Substitutions in an antibody Fv against a Xanthomonadales DUF6948 protein

The target was a DUF6948 domain-containing protein from Xanthomonadales.

Target sequence, possibly a single domain: MTAKKTASRPVIVCTEHRGVFFGYADDTSGNTIKLERARMAIRFGTTRGLVELAETGPTSSSKVSARADVDIRKVTAVFEVTPAAVEKWENA

Starting Fv, with heavy (HC) and light (LC) chains each numbered sequentially: VH: DVQLQESGPSLVKPSQTLSLTCSVTGDSIRDDYWSWIRKFPGNRLEYMGFVVYEEFISYNPSLKSRISITRDTSKNQYYLDLNSVTTEDTATYYCANNNSGYWGQGTLVTVSA VL: DIVLTQSPATLSVTPGNSVSLSCRASQSVGKDLHWYQQKSHESPRLLIKYTSELVSGIPSRFSGSGSGTDFTLSINSVETEDFGMYFCQQDFDAPLTFGGGTKLEIK

Predicted structure:
Amino acid sequence: MTAKKTASRPVIVCTEHRGVFFGYADDTSGNTIKLERARMAIRFGTTRGLVELAETGPTSSSKVSARADVDIRKVTAVFEVTPAAVEKWENA
Amino acid sequence: DVQLQESGPSLVKPSQTLSLTCSVTGDSIRDDYWSWIRKFPGNRLEYMGFVVYEEFISYNPSLKSRISITRDTSKNQYYLDLNSVTTEDTATYYCANNNSGYWGQGTLVTVSA
Amino acid sequence: DIVLTQSPATLSVTPGNSVSLSCRASQSVGKDLHWYQQKSHESPRLLIKYTSELVSGIPSRFSGSGSGTDFTLSINSVETEDFGMYFCQQDFDAPLTFGGGTKLEIK
Repeated sequence: MTAKKTASRPVIVCTEHRGVFFGYADDTSGNTIKLERARMAIRFGTTRGLVELAETGPTSSSKVSARADVDIRKVTAVFEVTPAAVEKWENA
Repeated sequence: DVQLQESGPSLVKPSQTLSLTCSVTGDSIRDDYWSWIRKFPGNRLEYMGFVVYEEFISYNPSLKSRISITRDTSKNQYYLDLNSVTTEDTATYYCANNNSGYWGQGTLVTVSA
Repeated sequence: DIVLTQSPATLSVTPGNSVSLSCRASQSVGKDLHWYQQKSHESPRLLIKYTSELVSGIPSRFSGSGSGTDFTLSINSVETEDFGMYFCQQDFDAPLTFGGGTKLEIK
């Protein structure tokens, strides 16, 4: 029987400055989130805004950063990311 | 088209801070990420770090305690500060835009007593 | 850190022949592998982005291929202006890294 562990899961994290970051986190309960392999949405490239990035992911019109591990501060929202959106974020 | 130009001293003494400016024309630095790269004698390239907003900065771990990259979007400039330099920091320093692949002309900085 | 290993270190070729330059990553970088050319006294020039996308203004004799960990830059019918250093670069994970380079020189 495998011991239960908190696993990193794909999320989008939003900040007070309106930054939008995709990445992997195992604890999203605070105002600062450690986000692994984070990519910032530099340009959304979407017609329905932030929710589209979580539901279907970035588009060919989107611009995203390289991956980096970061502590994201002043978190205002956390979105669960669908498997389809994760694929788009990872291939962006 | 985007153009980048490095400026700063060409000679810095050991233990001092190397400070460089990248002036960008043809696009706003607000909407992309911007890098500092150096080329050592012997053709080795080292990515020093990049900045996107003050919230998303990544430094090469080999430089983390000595490096600072900042920007001023009102001047469309971004900056490199490298503290406590030694002769091993002698290199040609470039600023660059990662997405377009445009680099500045480079500036040779010699660290010598 | 993702290490990019370029081979060969030096490649001597007679103009008119075709060559291939190798870049191997220590872990997968997906398609996020780019190729630069640097001639003496010049800044690096982006040739290929995202493994195989030829940059506007770069001659069609340059092409790129590969995926994951193994990547190749090919030059069909090398011209005298092609001699110089070639670097691969990844921006999959920070810190961003370069390969050690391949020097292309006249035989």

Nothing here was measured, and all structures and binding effects are computational predictions.

Under LC p.Asp93Ile, in CDR-L3, the predicted interface became stronger. The aspartate had only grazed target Arg67, whereas isoleucine packed against it. Arginine has a hydrocarbon stem below its charged tip, and covering that stem probably suited this spot better than offering an opposite charge. This mutant became the parent sequence.

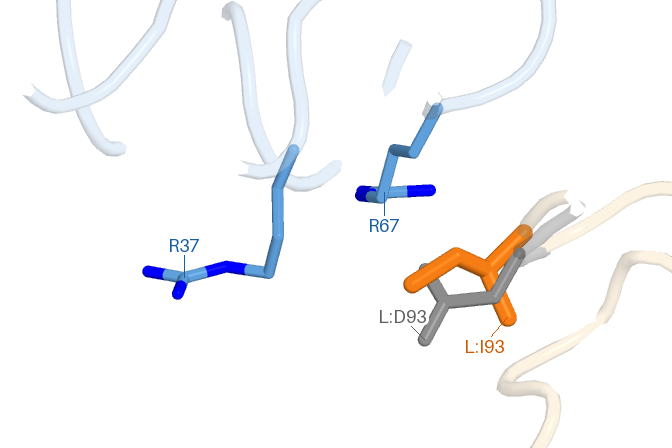
LC p.Asp93Ile beside target Arg37 and Arg67, with the old side chain gray, the new one orange and target residues blue. Here and below, any dashes link polar atoms that lie close in one sampled model; only those that persist from model to model count as bonds in the text.

LC p.Asp32Tyr, in CDR-L1, seemed to help predicted binding. It gave up a salt bridge with target Arg67, but the tyrosine hydrogen-bonded to target Arg39 and the backbone of Glu90 and Ala92, and packed on Ala92. Elsewhere, LC Lys31 bonded to the backbone of target Asn91, the HC Asp31 backbone bonded to target Lys63, and HC Tyr33 packed on target Ala66. A long ring with a polar tip apparently brought the target's C-terminal end within reach. The substitution was kept.

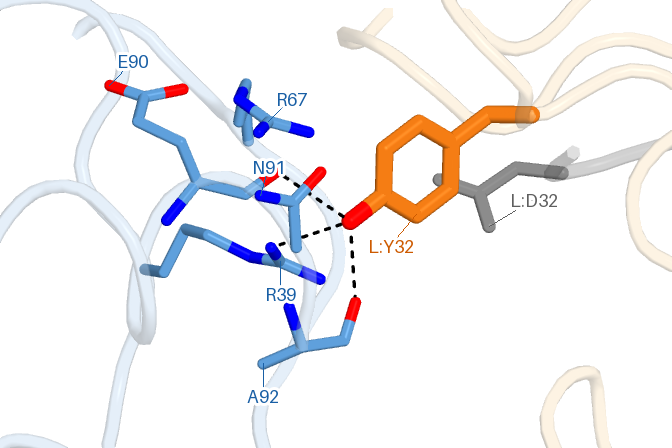
LC p.Asp32Tyr with target Arg39, Arg67, Glu90, Asn91 and Ala92.

Versus the parent sequence, HC p.Asn99Gln, in CDR-H3, was predicted to bind about equally well. The longer amide turned a marginal contact with target Val64 into a hydrogen bond to its backbone. However, HC Asp31 lost its bond to target Lys63 and HC Tyr33 its packing on target Ala66, which may have offset that. The parent sequence stayed.

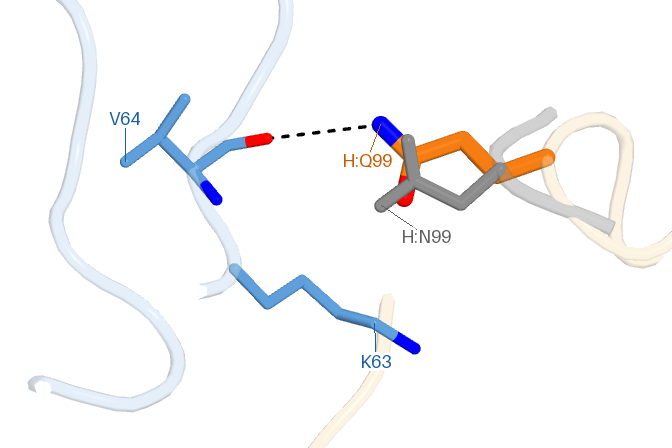
HC p.Asn99Gln near target Lys63 and Val64.

The computed binding call for HC p.Glu55Gln, in CDR-H2, was essentially no change. Glutamate had rested against target His17, while glutamine made no lasting contact, and LC Tyr32 picked up packing on target Arg39. Neither the charge nor the histidine contact appeared to matter much, and glutamate remained.

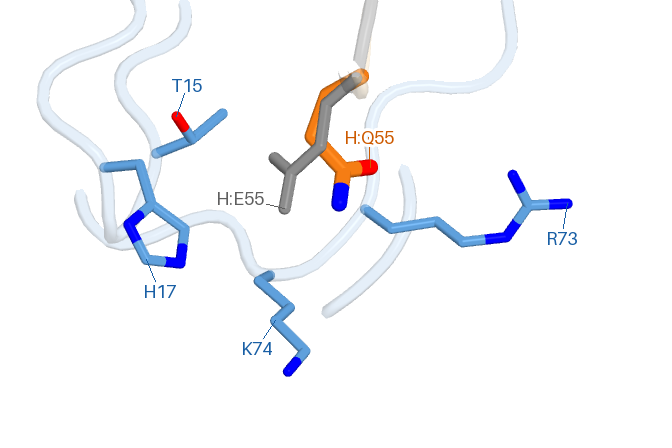
HC p.Glu55Gln with target Thr15, His17, Arg73 and Lys74.

The mutant bearing HC p.Tyr33Lys, in CDR-H1, was predicted to engage the target less tightly than the parent sequence. Tyrosine had packed on target Ile42, Ser65 and Ala66 and hydrogen-bonded to the Ala66 backbone, whereas lysine only brushed Ile42 and Ala66. HC Tyr53 gained a bond to the target Ile42 backbone, but HC Asp31 lost its bond to target Lys63. Lysine presumably suffered from replacing neither the packing nor the hydrogen bond, and it was dropped.

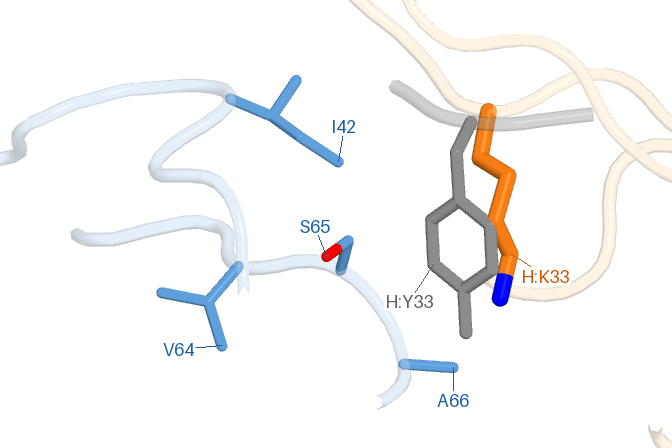
HC p.Tyr33Lys against target Ile42, Val64, Ser65 and Ala66.

Under HC p.Asn99Asp, the modelled interface became neither clearly stronger nor weaker. Where asparagine had just reached target Val64, aspartate packed on target Lys63 and formed a salt bridge with it. The same HC Asp31 and Tyr33 contacts disappeared as with glutamine. HC Asp32 already paired with that lysine, so another acid may have had little to add. It was not adopted.

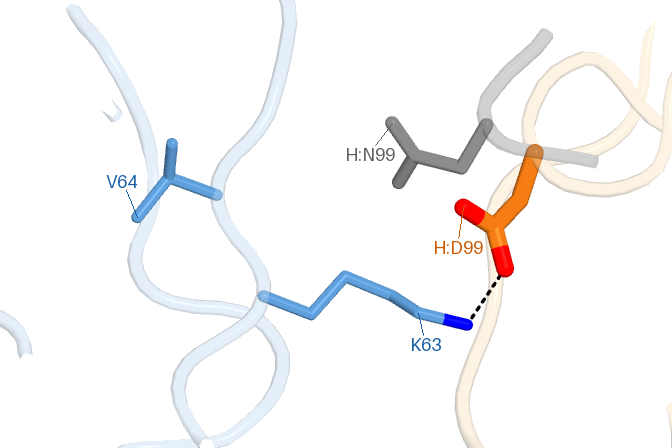
HC p.Asn99Asp near target Lys63 and Val64.

Together, HC p.Asp32Glu, HC p.Tyr33Phe, LC p.Tyr32Arg and LC p.Leu96Ser seemed to hurt predicted binding badly. HC Glu32 preserved the salt bridge to target Lys63. HC Phe33 still packed on target Ile42 and Ser65 but lost Ala66, including the backbone bond, and LC Ser96 lost leucine's faint contact with that alanine. LC Arg32 gave up the tyrosine's bonds and put a positive charge near target Arg39. That repulsion was a plausible cause, though no substitution was tested alone. The set was discarded.

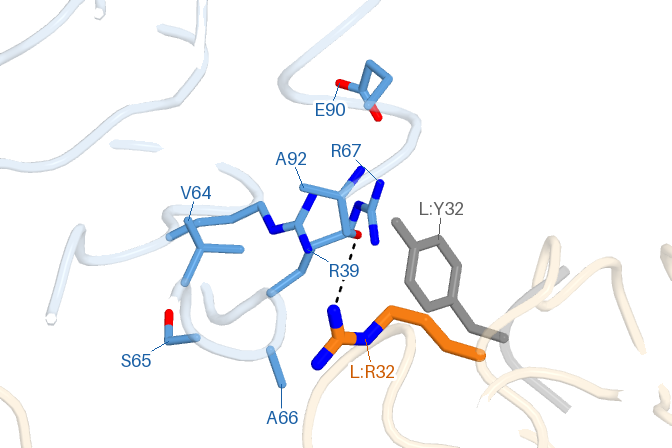
LC p.Tyr32Arg with target residues including Arg39, Arg67, Glu90 and Ala92.

Versus the parent sequence, HC p.Asp31Glu, in CDR-H1, was expected to bind about as well. Both residues hydrogen-bonded to target Lys63 through their own backbone, so a longer side chain probably had little to change. Aspartate was retained.

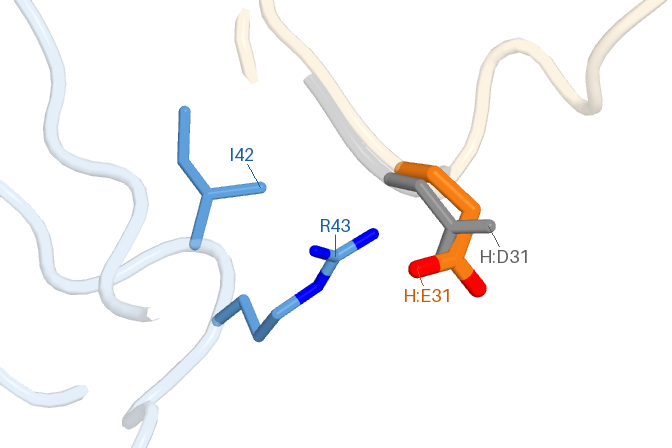
HC p.Asp31Glu near target Ile42 and Arg43.

The computed call for LC p.Asp91Leu, in CDR-L3, was a gain in binding. Both side chains made only glancing contact with target Ala66, so direct contacts did not explain it. LC Tyr32 gained packing on target Arg39 and LC Leu96 on target Ala66, while HC Glu55 left target His17. Replacing a charge with a hydrophobic group may have settled the neighboring side chains. This became the parent sequence.

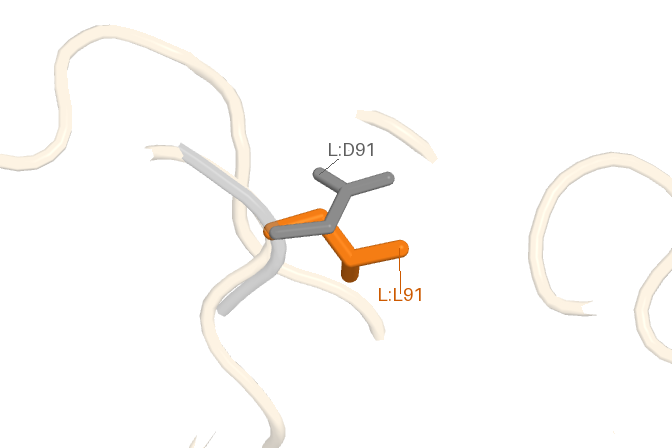
LC p.Asp91Leu, with no target residue close enough to be drawn.

The mutant bearing HC p.Asp31Trp, HC p.Asp32Glu, LC p.Tyr32Ile and LC p.Leu91Gly was predicted to engage the target far less tightly than the parent sequence. HC Trp31 lost the backbone bond to target Lys63 and only skimmed Ile42, although HC Glu32 formed salt bridges with target Arg43 and Lys63. LC Ile32, short and lacking a hydroxyl, lost the tyrosine's hydrogen bonds and packing, and LC Lys31 let go of target Asn91. LC Gly91 remained marginal to target Ala66 but removed the leucine side chain. The LC changes looked the likelier causes, without being isolated. None was kept.

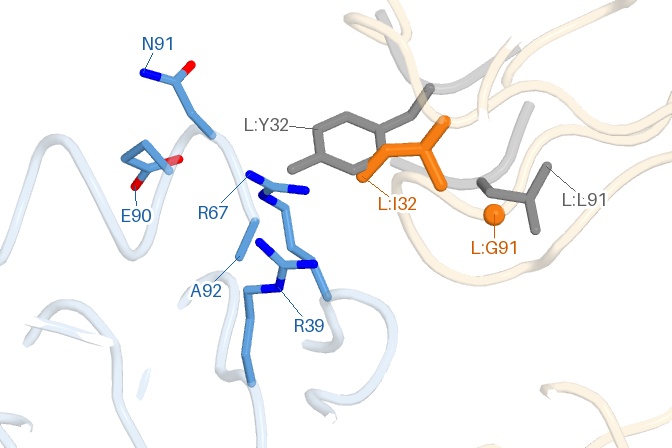
LC p.Tyr32Ile and p.Leu91Gly with target Arg39, Arg67, Glu90, Asn91 and Ala92.

Under HC p.Tyr33Gln, HC p.Ser58Ala, HC p.Asn99Leu and LC p.Phe92Tyr, the predicted interface became stronger. HC Gln33 traded the ring's packing for a hydrogen bond to the target Ala66 backbone, something lysine had not managed. HC Ala58 and Leu99, like their predecessors, hardly reached target Ala68 and Val64, respectively. LC Tyr92 kept the packing and backbone-to-backbone bond with target Arg67, though another bond to that residue went. HC Glu55 gained a hydrogen bond and packing with target Thr15, and HC Phe56 gained packing on target Ser65. No single substitution could be credited, and all four entered the parent sequence.

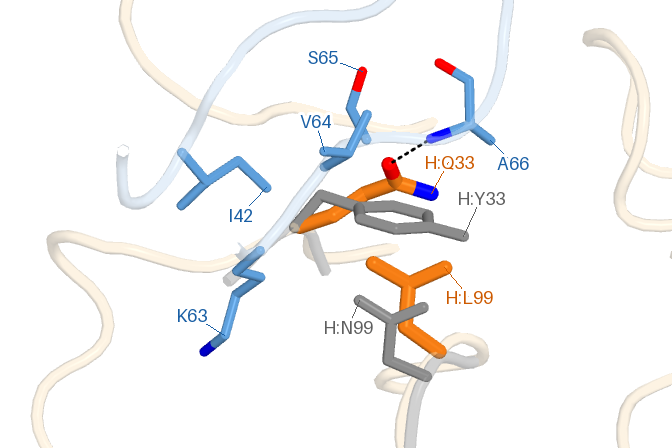
HC p.Tyr33Gln and p.Asn99Leu with target Ile42, Lys63, Val64, Ser65 and Ala66.

The combination of HC p.Leu99Asn, LC p.Tyr92Phe, LC p.Ile93Asp and LC p.Ala94Ser seemed to hurt predicted binding severely. HC Asn99 lost a slight contact with target Val64. LC Phe92 still packed on and bonded to target Arg67, and LC Ser94 reproduced alanine's contacts. LC Asp93 kept contact with target Arg67, but lost isoleucine's packing on Arg37 and sat near the like-charged Asp69. Since aspartate had already fared worse than isoleucine here, it was the leading suspect. The parent sequence was unchanged.

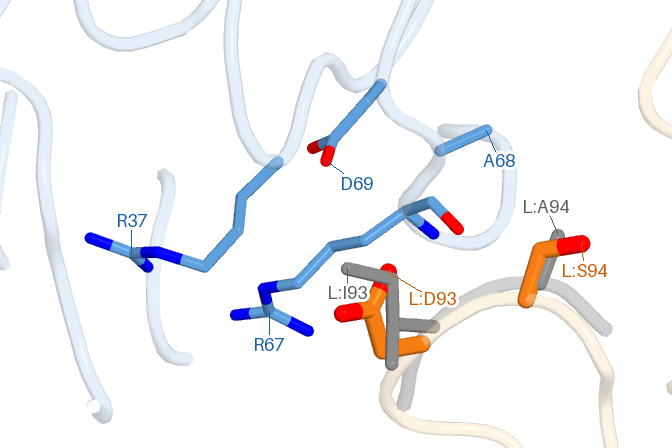
LC p.Ile93Asp and p.Ala94Ser with target Arg37, Arg67, Ala68 and Asp69.

Versus the parent sequence, the mutant with HC p.Phe50Asp, HC p.Glu55Lys, HC p.Phe56Asn and LC p.Tyr32Met was predicted to bind far worse. None of the new HC residues held a stable contact. HC Phe50 had been peripheral, but HC Glu55 had contacted target Thr15 and Phe21, and HC Phe56 had covered target Phe21, Ala38, Met40, Ser65, Ala68 and Val70. LC Met32 made none of the tyrosine's hydrogen bonds, and the Fv shifted on the target. Removing aromatic anchors from both chains at once probably explained much of the loss. The mutant was set aside.

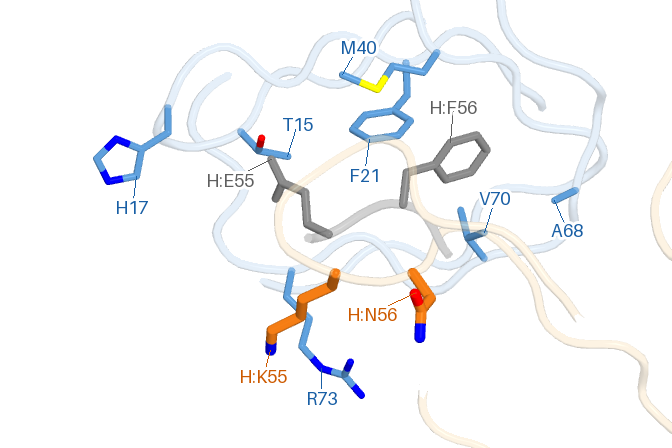
HC p.Phe56Asn and p.Glu55Lys with target residues including Thr15, Phe21, Met40, Ala68 and Val70.

The computed binding call for LC p.Glu53Thr, in CDR-L2, was no real change. Neither residue made steady contact with the target, and added packing of LC Tyr32 on target Arg67 brought no evident benefit. The position seemed to lie outside the interface, and glutamate stayed.

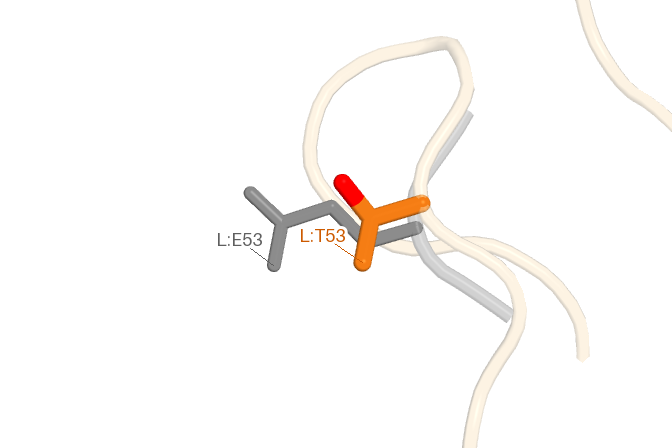
LC p.Glu53Thr, with no target residue near enough to be drawn.

The mutant bearing HC p.Phe56Ser, in CDR-H2, was predicted to engage the target less tightly than the parent sequence. Of the broad patch the ring had covered, serine reached only target Phe21, and HC Asp31 lost its bond to target Lys63. A small polar side chain apparently could not fill this mostly hydrophobic surface, which also fitted the asparagine mutant. Phenylalanine was kept.

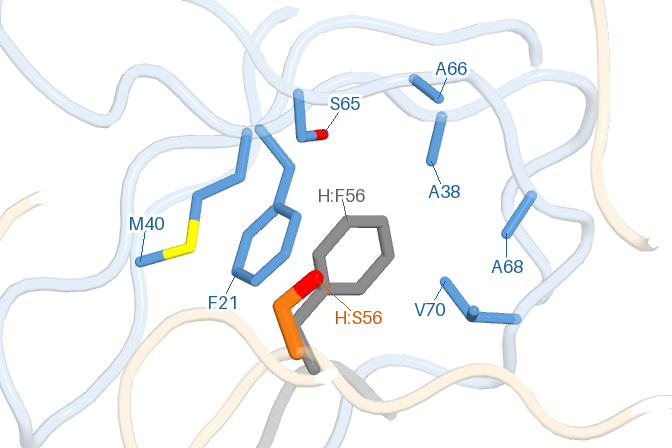
HC p.Phe56Ser against target Phe21, Ala38, Met40, Ser65, Ala66, Ala68 and Val70.

Under LC p.Ala94Ser alone, the modelled interface was about as strong as before. Serine kept the backbone-to-backbone bond with target Arg67 and the packing on Ala68, while LC Tyr32 added packing on target Arg39 and Arg67. Either small residue appeared to fit, so serine was unlikely to have driven the earlier combined loss. Alanine remained.

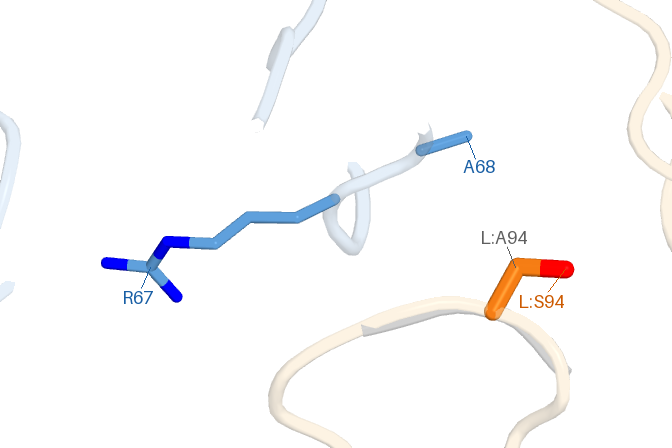
LC p.Ala94Ser beside target Arg67 and Ala68.

LC p.Tyr92Phe alone seemed neutral for predicted binding. Both rings packed on target Arg67, and the backbone-to-backbone bond survived. LC Tyr32 gained packing on that arginine, while HC Glu55 lost packing on target Thr15. The hydroxyl looked dispensable, suggesting that the earlier gain involving LC p.Phe92Tyr came from the accompanying HC substitutions. The parent sequence stood.

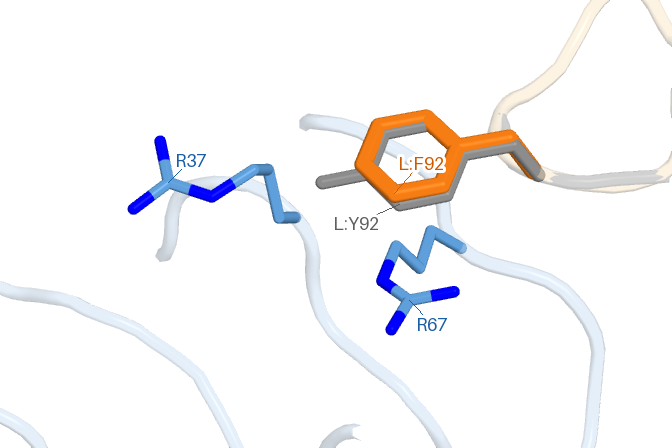
LC p.Tyr92Phe beside target Arg37 and Arg67.

The best design overall carried HC p.Tyr33Gln, p.Ser58Ala and p.Asn99Leu with LC p.Asp32Tyr, p.Asp91Leu, p.Phe92Tyr and p.Asp93Ile. It was predicted to bind far better than the starting Fv, and its interface was modelled with confidence.

Final sequence: VH: DVQLQESGPSLVKPSQTLSLTCSVTGDSIRDDQWSWIRKFPGNRLEYMGFVVYEEFIAYNPSLKSRISITRDTSKNQYYLDLNSVTTEDTATYYCANNLSGYWGQGTLVTVSA VL: DIVLTQSPATLSVTPGNSVSLSCRASQSVGKYLHWYQQKSHESPRLLIKYTSELVSGIPSRFSGSGSGTDFTLSINSVETEDFGMYFCQQLYIAPLTFGGGTKLEIK

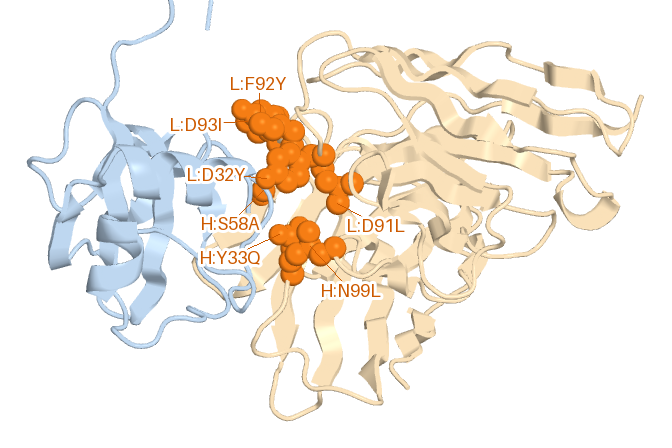
The whole final complex, with the target pale blue, the binder pale orange and side chains differing from the start as orange spheres.

Overall, the predictions favored an aromatic anchor on each chain: phenylalanine at HC 56 on the hydrophobic patch around target Phe21, Met40 and Val70, and tyrosine at LC 32 bonding to target Arg39 and the C-terminal backbone. Along target Arg67 and Ala68, they favored backbone hydrogen bonds from CDR-L3, with either ring at LC 92, hydrophobic isoleucine at LC 93 and a small residue at LC 94. Leucine was preferred to aspartate at LC 91. HC 33 did well with tyrosine or glutamine, each able to bond to the target Ala66 backbone, and an acid at HC 32 consistently paired with target Lys63.

The predictions argued against small polar residues at HC 56, lysine at HC 33 and, less directly, arginine or aliphatic residues at LC 32. They also disfavored adding acids simply because the target presented arginines and lysines. Replacing aspartate at LC 32, 91 and 93 improved predicted binding each time, while an extra salt bridge from HC 99 made no clear difference.